Side-chain edits in an antibody Fv modelled against a ParE-like toxin

The target was a ParE-like toxin from a Cupriavidus toxin/antitoxin system, possibly a single domain of it: MKLLWTPQALKQRIAIRSFIAQHDPIAAVRMERRLNEAAARLLHFPELGTASRCTGAREYVAHEHYRLIYEFNEGVIWIIGIAHTSRRSL

The starting binder was an antibody Fv: VH: EVQLVESGGGLVQPGGSLRLSCAASGFTSPEDIMHWVRQAPGKGLEWVAYIIPLIAFISYADSVKGRFTISADTSKNTAYLQMNSLRAEDTAVYYCARTVVPDDDDEKAEKRLDFHYWGQGTLVTVSS VL: DIQMTQSPSSLSASVGDRVTITCRASQSIGNKLAWYQQKPGKAPKLLIYSASTLQSGVPSRFSGSRSGTDFTLTISSLQPEDFATYYCQQYGNNVLTFGQGTKVEIK

This is the structural model for those sequences.
């Protein structure tokens, strides 16, 4: 079982933690910890994320504000993006 | 117990360069924030820079921007300060320090950037 | 940058006195302030963080408080080992700053 990040997903990850760190470096460290833990859970349970009807990708809630967008095929997990939950505020 | 040990201080001419190291021993978290703080002889404390290696985030004091570079090697539990274009006003004892990030998972923990652990300091003298 | 104006720059007091040191921030920083003690030739030591939280191992005679942008370190009964210079440090943003320091001399 392998988990990999696309260049786009890595850019998103860096942007998120840089934005958070401008206000609270401790919160940025904790977000990075949460994303690492989410990736580790997907390595053990690759089907935890909810399948998308439109794209065939899966979404896994890693944090109250962020979901991992990923694909799982033949023992390989690709994190293809990170989505913000701003549309579901409430 | 965490111990921080600075090295690399010495005498250098104006315009010269030095590289400081801060090695940590004892239990540390790879998530800790690494700082440099300096104190000119007989003067107060001045924060210089920090690095958050986990997220590749760096902040500098205006007085050193463009001349100093902070870096870290987390595999060696070591922070570095590359000091270029040194001036007489850079003469100081340079301390390394760490901000401890609590290991609890409380996402609501308040921001802290206080200096929990300090090294003993290393003297940098910039003079002709 | 957030400027920290610390006062007084020095004071003399007797053992047993109540000592008060103040810092004023140039803008709101909430409770994001720490106090340090530094003895000659030594590294600073953290006393208080988050304006009023006493660091582990620090004697209970030390306390901190905040009123708006004004912060106070109090030593309730000065001891001979409290001869030192004290600094406040703000962390309200990512560019950290110290007060100028207060030298406490024991008479």
């Amino acid at each position: 079982m392998k988990l990999l990040w696309t260049p786009q997903a890595l850019k998103q990850r860096i942007a998120i933690r840089s934005f958070i760190a401008q206000h609270d470096p401790i919160a940025a460290v904790r977000m990075e910890r949460r994303l690492n833990e989410a990736a580790a859970r997907l390595l053990h349970f690759p089907e935890l994320g909810t399948a998308s009807r439109c794209t065939g990708a899966r979404e896994y809630v890693a944090h109250e504000h962020y979901r991992l967008i990923y694909e799982f095929n033949e023992g390989v997990i690709w994190i293809i993006g990170i989505a913000h939950t701003s549309r579901r505020s409430l | 117990e965490v111990q921080l040990v600075e090295s690399g201080g010495g005498l250098v001419q104006p315009g010269g360069s030095l590289r400081l190291s801060c090695a940590a021993s004892g239990f540390t978290s790879p998530e800790d924030i690494m700082h440099w703080v300096r104190q000119a002889p007989g003067k107060g404390l001045e924060w210089v820079a920090y690095i958050i290696p986990l997220i590749a985030f760096i902040s500098y004091a205006d007085s050193v921007k463009g001349r100093f570079t902070i870096s870290a090697d987390t595999s060696k539990n070591t922070a570095y300060l590359q000091m270029n274009s040194l001036r007489a006003e850079d003469t100081a004892v340079y301390y390394c320090a760490r901000t401890v990030v609590p290991d609890d998972d409380d996402e609501k923990a308040e921001k802290r950037l206080d200096f929990h652990y300090w090294g003993q300091g290393t003297l940098v003298t910039v003079s002709s | 940058d957030i400027q920290m104006t610390q006062s007084p720059s020095s004071l003399s007091a007797s053992v047993g006195d109540r000592v008060t040191i103040t810092c004023r921030a140039s803008q709101s920083i909430g409770n994001k302030l720490a106090w340090y003690q530094q003895k000659p030739g030594k590294a600073p030591k953290l006393l208080i963080y988050s304006a009023s939280t006493l660091q582990s191992g620090v004697p209970s005679r030390f306390s901190g408080s905040r009123s708006g942008t004004d912060f106070t370190l109090t030593i309730s009964s000065l001891q001979p080992e409290d001869f030192a210079t004290y600094y406040c440090q703000q962390y309200g943003n990512n560019v950290l700053t110290f007060g100028q320091g207060t030298k406490v001399e024991i008479k």

The site was largely helical, spanning target Arg17 to Asn36. Its nonpolar residues, including Pro25, Ile26, Ala28 and Val29, lay among charged ones such as Asp24, Arg30, Glu32 and Arg33. The binder approached mainly through the heavy-chain loops CDR-H2 and CDR-H3. Numbering is sequential along each chain, not by an antibody scheme.

All structures and effects on binding were computed, and none was measured in a laboratory. Each trial applied script-chosen edits to the best design so far, called the template.

1. Where heavy-chain I33H/L54N was made, predicted affinity fell sharply. Heavy-chain Leu54 had packed against target Val29 and Glu32, while heavy-chain Ile33 had grazed target Ile26. No reliable complex emerged, perhaps because polar side chains covered this largely nonpolar patch poorly.

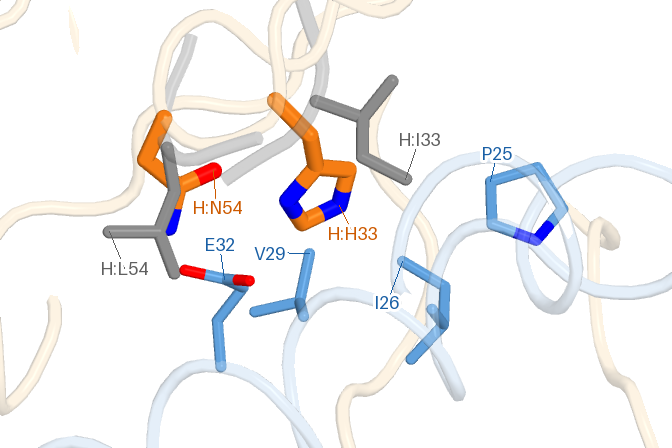
Heavy-chain I33H/L54N near target Ile26, Val29 and Glu32, with old side chains gray, new ones orange and target residues blue. Here and below, any dashes link polar atoms that lie close in one sampled model; the description keeps to bonds found in a majority of the models.

2. The effect of heavy-chain L54F/F115L was to raise predicted affinity, and this became the template. Heavy-chain Phe54 kept leucine's contacts and also reached target Arg33, plausibly because a broad ring can lie against long charged side chains. Heavy-chain Glu107 gained a hydrogen bond to target His63. Heavy-chain position 115 made no stable contact with either residue in place, although an indirect contribution remained possible.

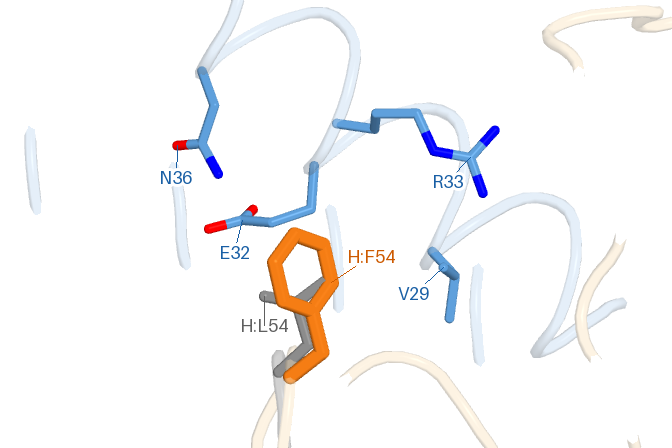
Heavy-chain L54F beside target Val29, Glu32 and Arg33.

3. Heavy-chain I33R/D106Y/R112M was of interest because it greatly impaired predicted binding. The replaced residues had only brushed target Ile26 or Arg30, and the variant could not be placed reliably, so contacts did not explain the loss.

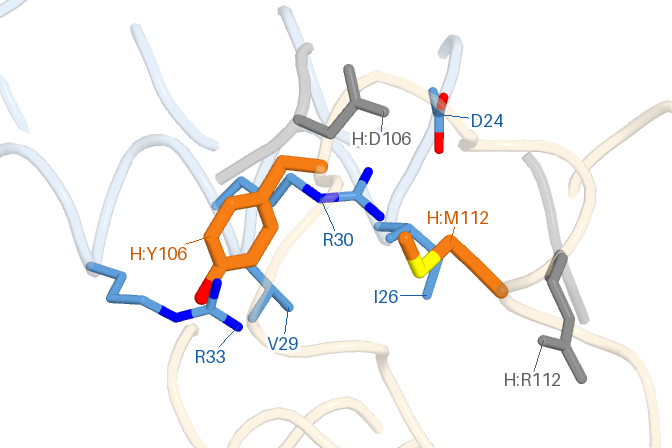
Heavy-chain D106Y/R112M on the template's pose, near target Ile26 and Arg30.

4. After heavy-chain F54R/P102E/D104E, the binder was expected to bind more loosely. Heavy-chain Arg54 merely skimmed the helix that phenylalanine had covered. Heavy-chain Glu104 kept its charge but lost the salt bridge to target Arg30, suggesting that geometry mattered as well.

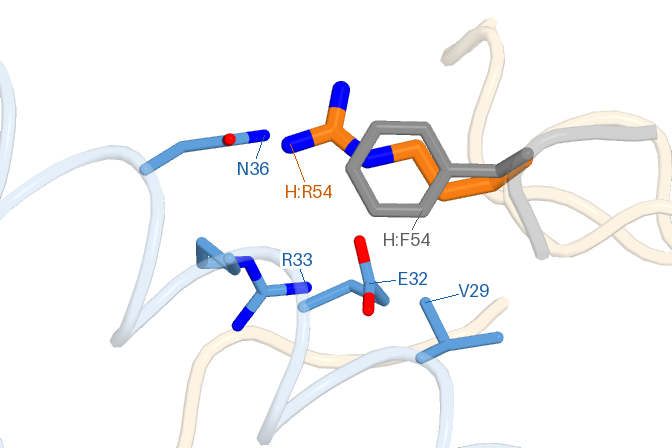
Heavy-chain F54R beside target Val29, Glu32 and Arg33.

5. With heavy-chain I52M/V101L/R112P, modelled affinity slipped. Heavy-chain Met52 and Leu101 kept their predecessors' partners, but the salt bridge from heavy-chain Asp104 to target Arg30 disappeared. Proline restricts the backbone and may have reshaped CDR-H3.

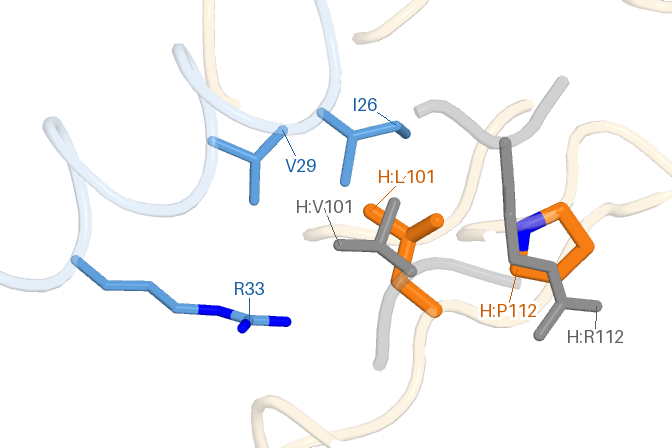
Heavy-chain V101L/R112P near target Ile26 and Val29.

6. Heavy-chain Y50H/I55S/R112K lowered predicted affinity steeply, leaving no dependable binding mode. Heavy-chain Ile55 had packed against target Arg17, Ala28, Val29 and Glu32, whereas the other two positions were peripheral. Small, polar serine probably could not fill that space.

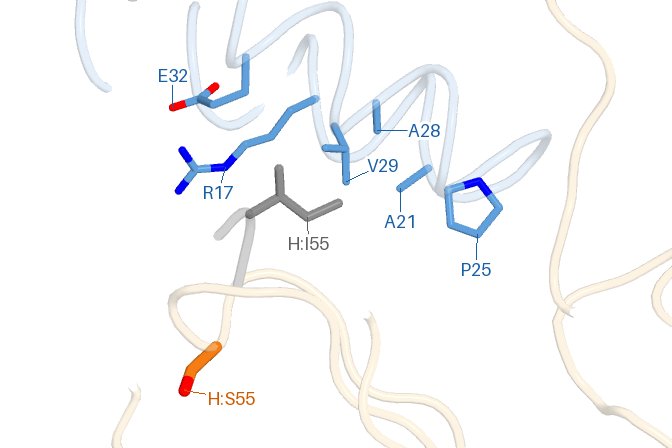
Heavy-chain I55S on the template's pose, near target Arg17, Ala28 and Glu32.

7. Heavy-chain D106N/K111N was informative in that it left predicted binding about the same, and the template was retained. Heavy-chain Asn106 grazed target Arg30 as aspartate had. Heavy-chain Asn111 still met target Asp24 and added packing and a hydrogen bond at target Ile26, without evident net benefit.

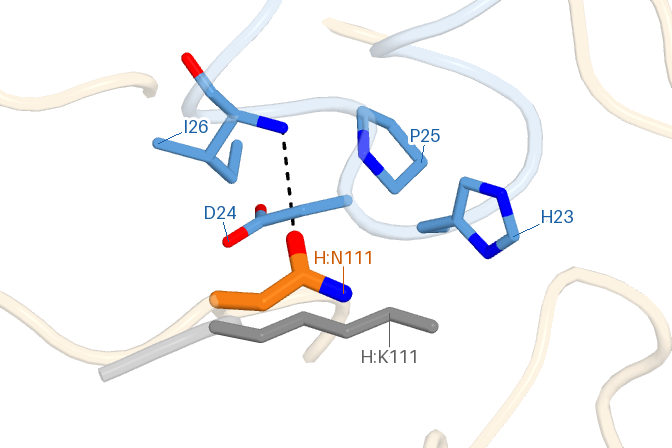
Heavy-chain K111N beside target Asp24 and Ile26.

8. After heavy-chain Y50L/I52Y and light-chain N94F, binding was predicted to be far looser, with no trustworthy pose. Light-chain Asn94 had hydrogen-bonded to the backbone of target Ala21 and Gln22, which a phenylalanine side chain cannot do. The new rings may also have crowded target Pro25.

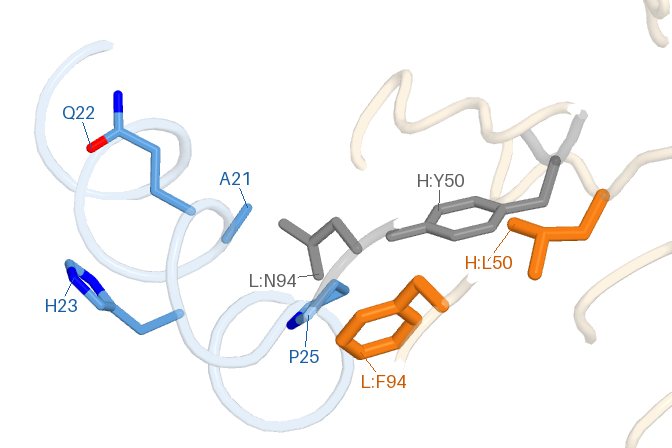
Light-chain N94F and heavy-chain Y50L near target Ala21, Gln22 and Pro25.

9. Where heavy-chain I33T/F54N/F57G was introduced, computed affinity dropped sharply and the pose became uncertain. Heavy-chain Phe54 had covered target Val29, Glu32 and Arg33, and heavy-chain Phe57 had rested on target Ala21. Removing both rings probably stripped CDR-H2 of much of its packing surface.

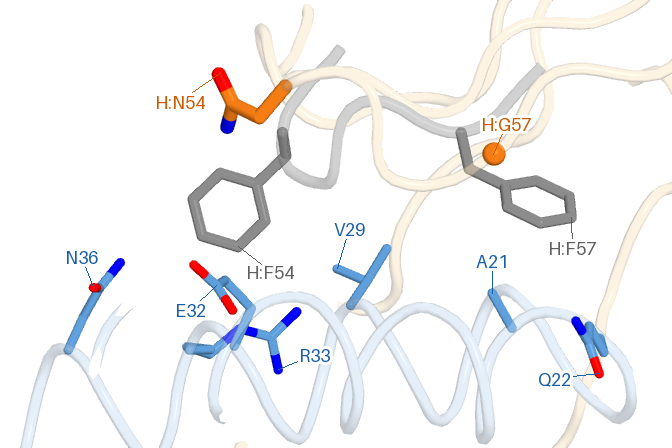
Heavy-chain F54N/F57G on the template's pose, near target Ala21 and Val29.

10. The effect of heavy-chain I55V/V101I was to lower predicted affinity. Both positions kept their packing partners, but heavy-chain Val55 lacked the backbone hydrogen bond to target Arg17, and heavy-chain Phe54 no longer lay against target Arg33. Even conservative edits apparently disturbed the seating of CDR-H2.

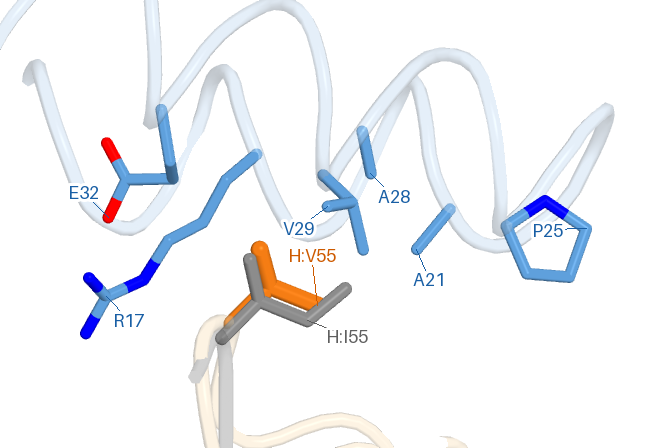
Heavy-chain I55V beside target Arg17, Ala28, Val29 and Glu32.

11. Heavy-chain D103L/D104Q/D105Y was of interest because it impaired modelled binding. Neutral heavy-chain Gln104 lost the salt bridge to target Arg30 and the backbone hydrogen bond to target Arg33. Heavy-chain Tyr105 packed against and hydrogen-bonded to target Arg30, but seemingly could not make up for the acids removed beside these arginines.

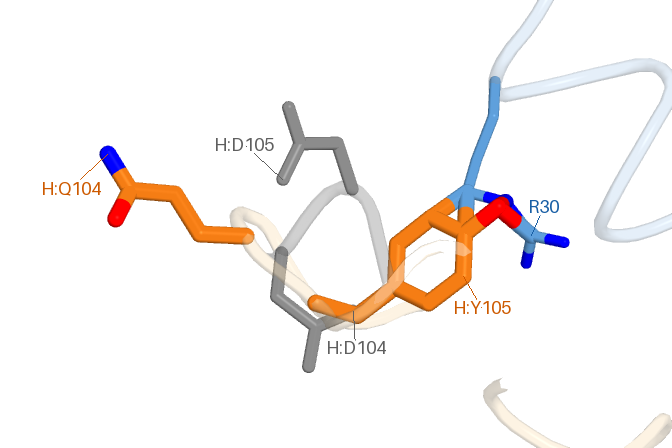
Heavy-chain D104Q/D105Y near target Arg30, with the template laid onto the new pose.

12. After heavy-chain D104P/D105G/E107W, the binder was expected to bind far more weakly, and no convincing complex formed. Heavy-chain Asp104 and Glu107 had formed salt bridges with target Arg30 and Arg34, respectively. Lost charge, a changed loop backbone or tryptophan's bulk could each have contributed.

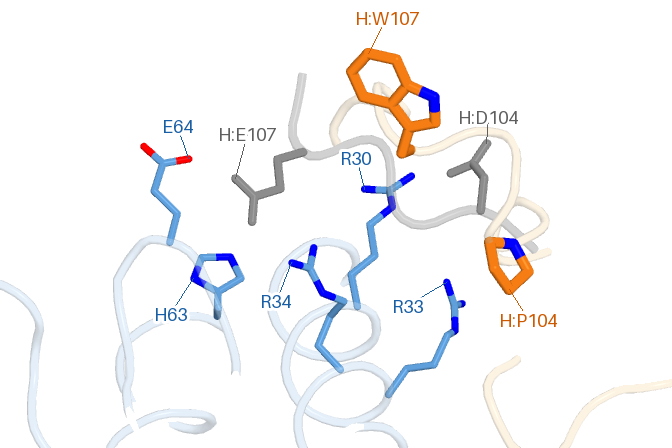
Heavy-chain D104P/E107W on the template's pose, near target Arg30, Arg34 and His63.

13. With heavy-chain D105S/E107L/R112Y, predicted affinity was roughly preserved, and the template stood. Heavy-chain Leu107 gave up glutamate's contacts with target Arg34 and His63, but also its unfavorable proximity to target Glu64. Heavy-chain Tyr112 packed against target Ile26, and heavy-chain Asp104 gained a salt bridge to target Arg33. The two removed acids thus appeared dispensable in this combination.

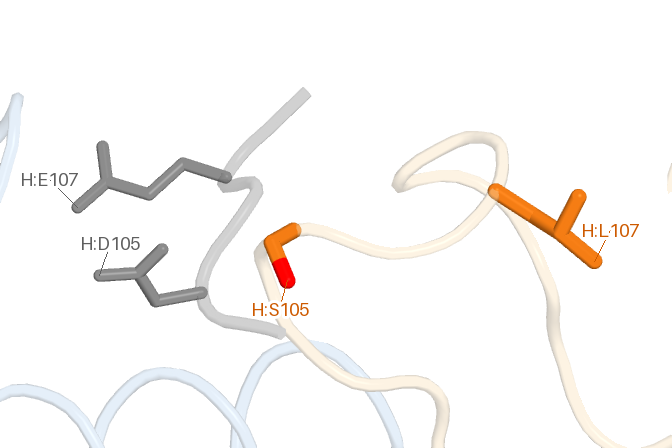
Heavy-chain D105S/E107L, with the template laid onto the new pose and no target residue close enough to draw.

14. Heavy-chain I55Y/K111R greatly lowered computed affinity and left the pose unresolved. Heavy-chain Lys111 had lain against target Asp24, and arginine preserved its charge. The likelier cause was that tyrosine was too large for isoleucine's place against target Ala28 and Val29.

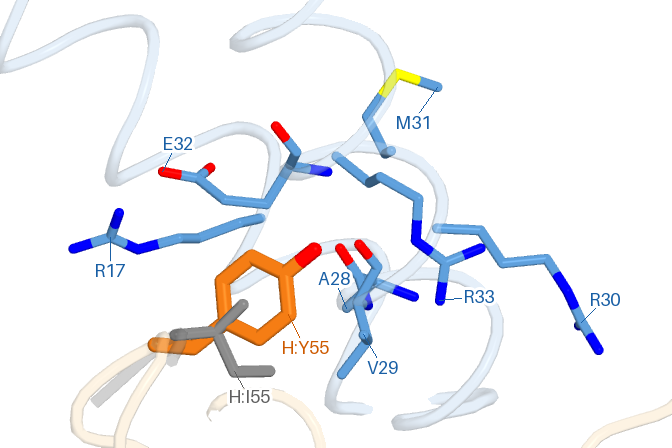
Heavy-chain I55Y on the template's pose, near target Arg17, Ala28 and Val29.

15. Heavy-chain D103Y/K111N with light-chain N94S was informative in that it improved predicted binding, giving a new template. Heavy-chain Tyr103 packed against target Arg33, which aspartate had only brushed, and heavy-chain Asn111 hydrogen-bonded to target Asp24 and Arg30. Light-chain Ser94 kept the bond to the backbone of target Gln22, while light-chain Lys32 gained a salt bridge to target Asp24. Since heavy-chain K111N had brought no net gain in trial 7, any benefit from it probably depended on the accompanying edits.

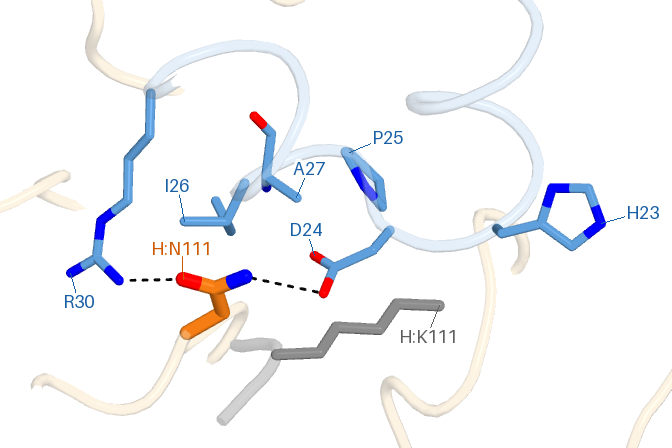
Heavy-chain K111N beside target Asp24, Ile26 and Arg30.

16. After heavy-chain I33P/A56D/H116D, the binder was predicted to bind more tightly and became the template. Heavy-chain Pro33 preserved nonpolar packing against target Ile26, and heavy-chain Phe57 additionally reached target Pro25. Heavy-chain Asp56 came just within reach of target Arg17, possibly adding charge attraction, whereas heavy-chain Asp116 made no lasting contact. No single edit could be credited.

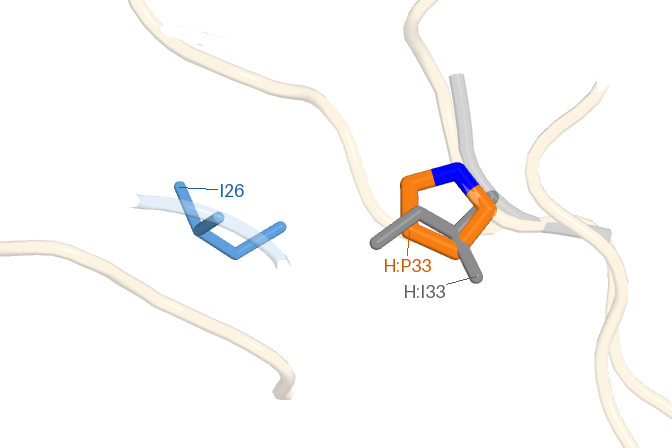
Heavy-chain I33P beside target Ile26.

17. Where heavy-chain V101L/E110Q and light-chain N93Q were made, modelled affinity fell steeply. Heavy-chain Leu101 still met target Ile26, and heavy-chain Gln110 grazed target Arg30. Light-chain Gln93 lost faint contacts, and neighboring light-chain Ser94 lost its bond to target Gln22. These modest changes did not account for so large a fall.

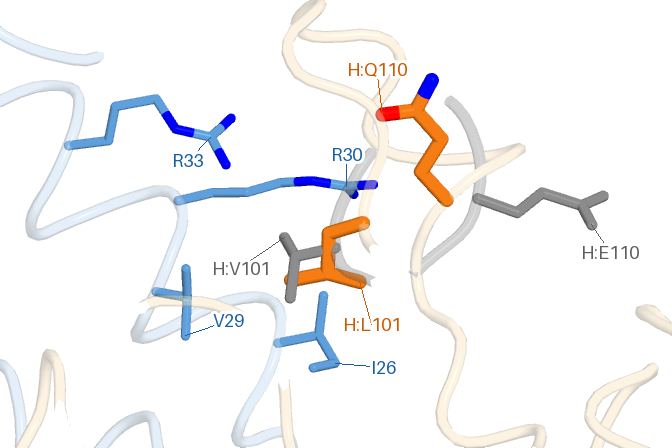
Heavy-chain V101L/E110Q near target Ile26 and Arg30.

18. The effect of heavy-chain I52T/D104S with light-chain N93S was to lower predicted affinity greatly, leaving no reliable pose. Heavy-chain Ile52 had packed against target Val29, and heavy-chain Asp104 had paired with target Arg30. Small, neutral, polar replacements probably weakened both anchors at once.

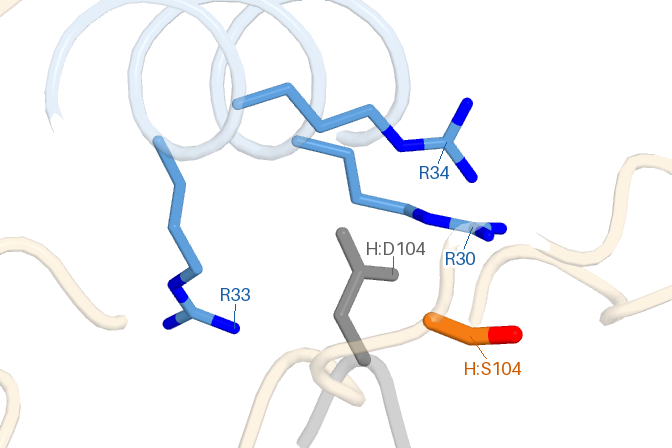
Heavy-chain D104S near target Arg30, Arg33 and Arg34.

The best design came from trial 16 and was predicted to bind far better than the start, although its modelled interface was only moderately certain. It carried heavy-chain I33P/L54F/A56D/D103Y/K111N/F115L/H116D and light-chain N94S: VH: EVQLVESGGGLVQPGGSLRLSCAASGFTSPEDPMHWVRQAPGKGLEWVAYIIPFIDFISYADSVKGRFTISADTSKNTAYLQMNSLRAEDTAVYYCARTVVPYDDDEKAENRLDLDYWGQGTLVTVSS VL: DIQMTQSPSSLSASVGDRVTITCRASQSIGNKLAWYQQKPGKAPKLLIYSASTLQSGVPSRFSGSRSGTDFTLTISSLQPEDFATYYCQQYGNSVLTFGQGTKVEIK

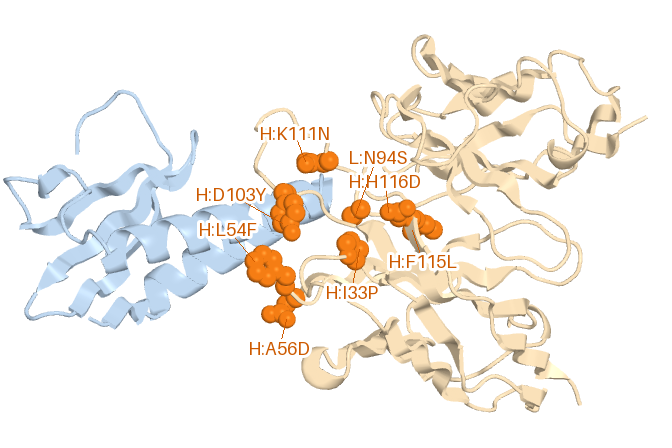
The final complex, with the target pale blue, the binder pale orange and side chains differing from the start as orange spheres.

The predictions favored close nonpolar packing over the target surface from Ala21 to Val29. In the heavy chain, this meant an aromatic Phe54 and Phe57, aliphatic Ile52 and Ile55, and compact Pro33 and Val101 joining Leu113 against target Ile26. Around this core, they favored acids at heavy-chain Glu31 and Asp104 facing target Arg33 and Arg30, a base at light-chain Lys32 facing target Asp24, and short hydrogen-bonding side chains at heavy-chain Asn111 and light-chain Ser94.

They disfavored polar residues at heavy-chain position 54, resizing heavy-chain Ile52, Ile55 or Val101, and replacing heavy-chain Asp104, even with glutamate. Because every trial combined edits, these preferences remained inferences about individual positions.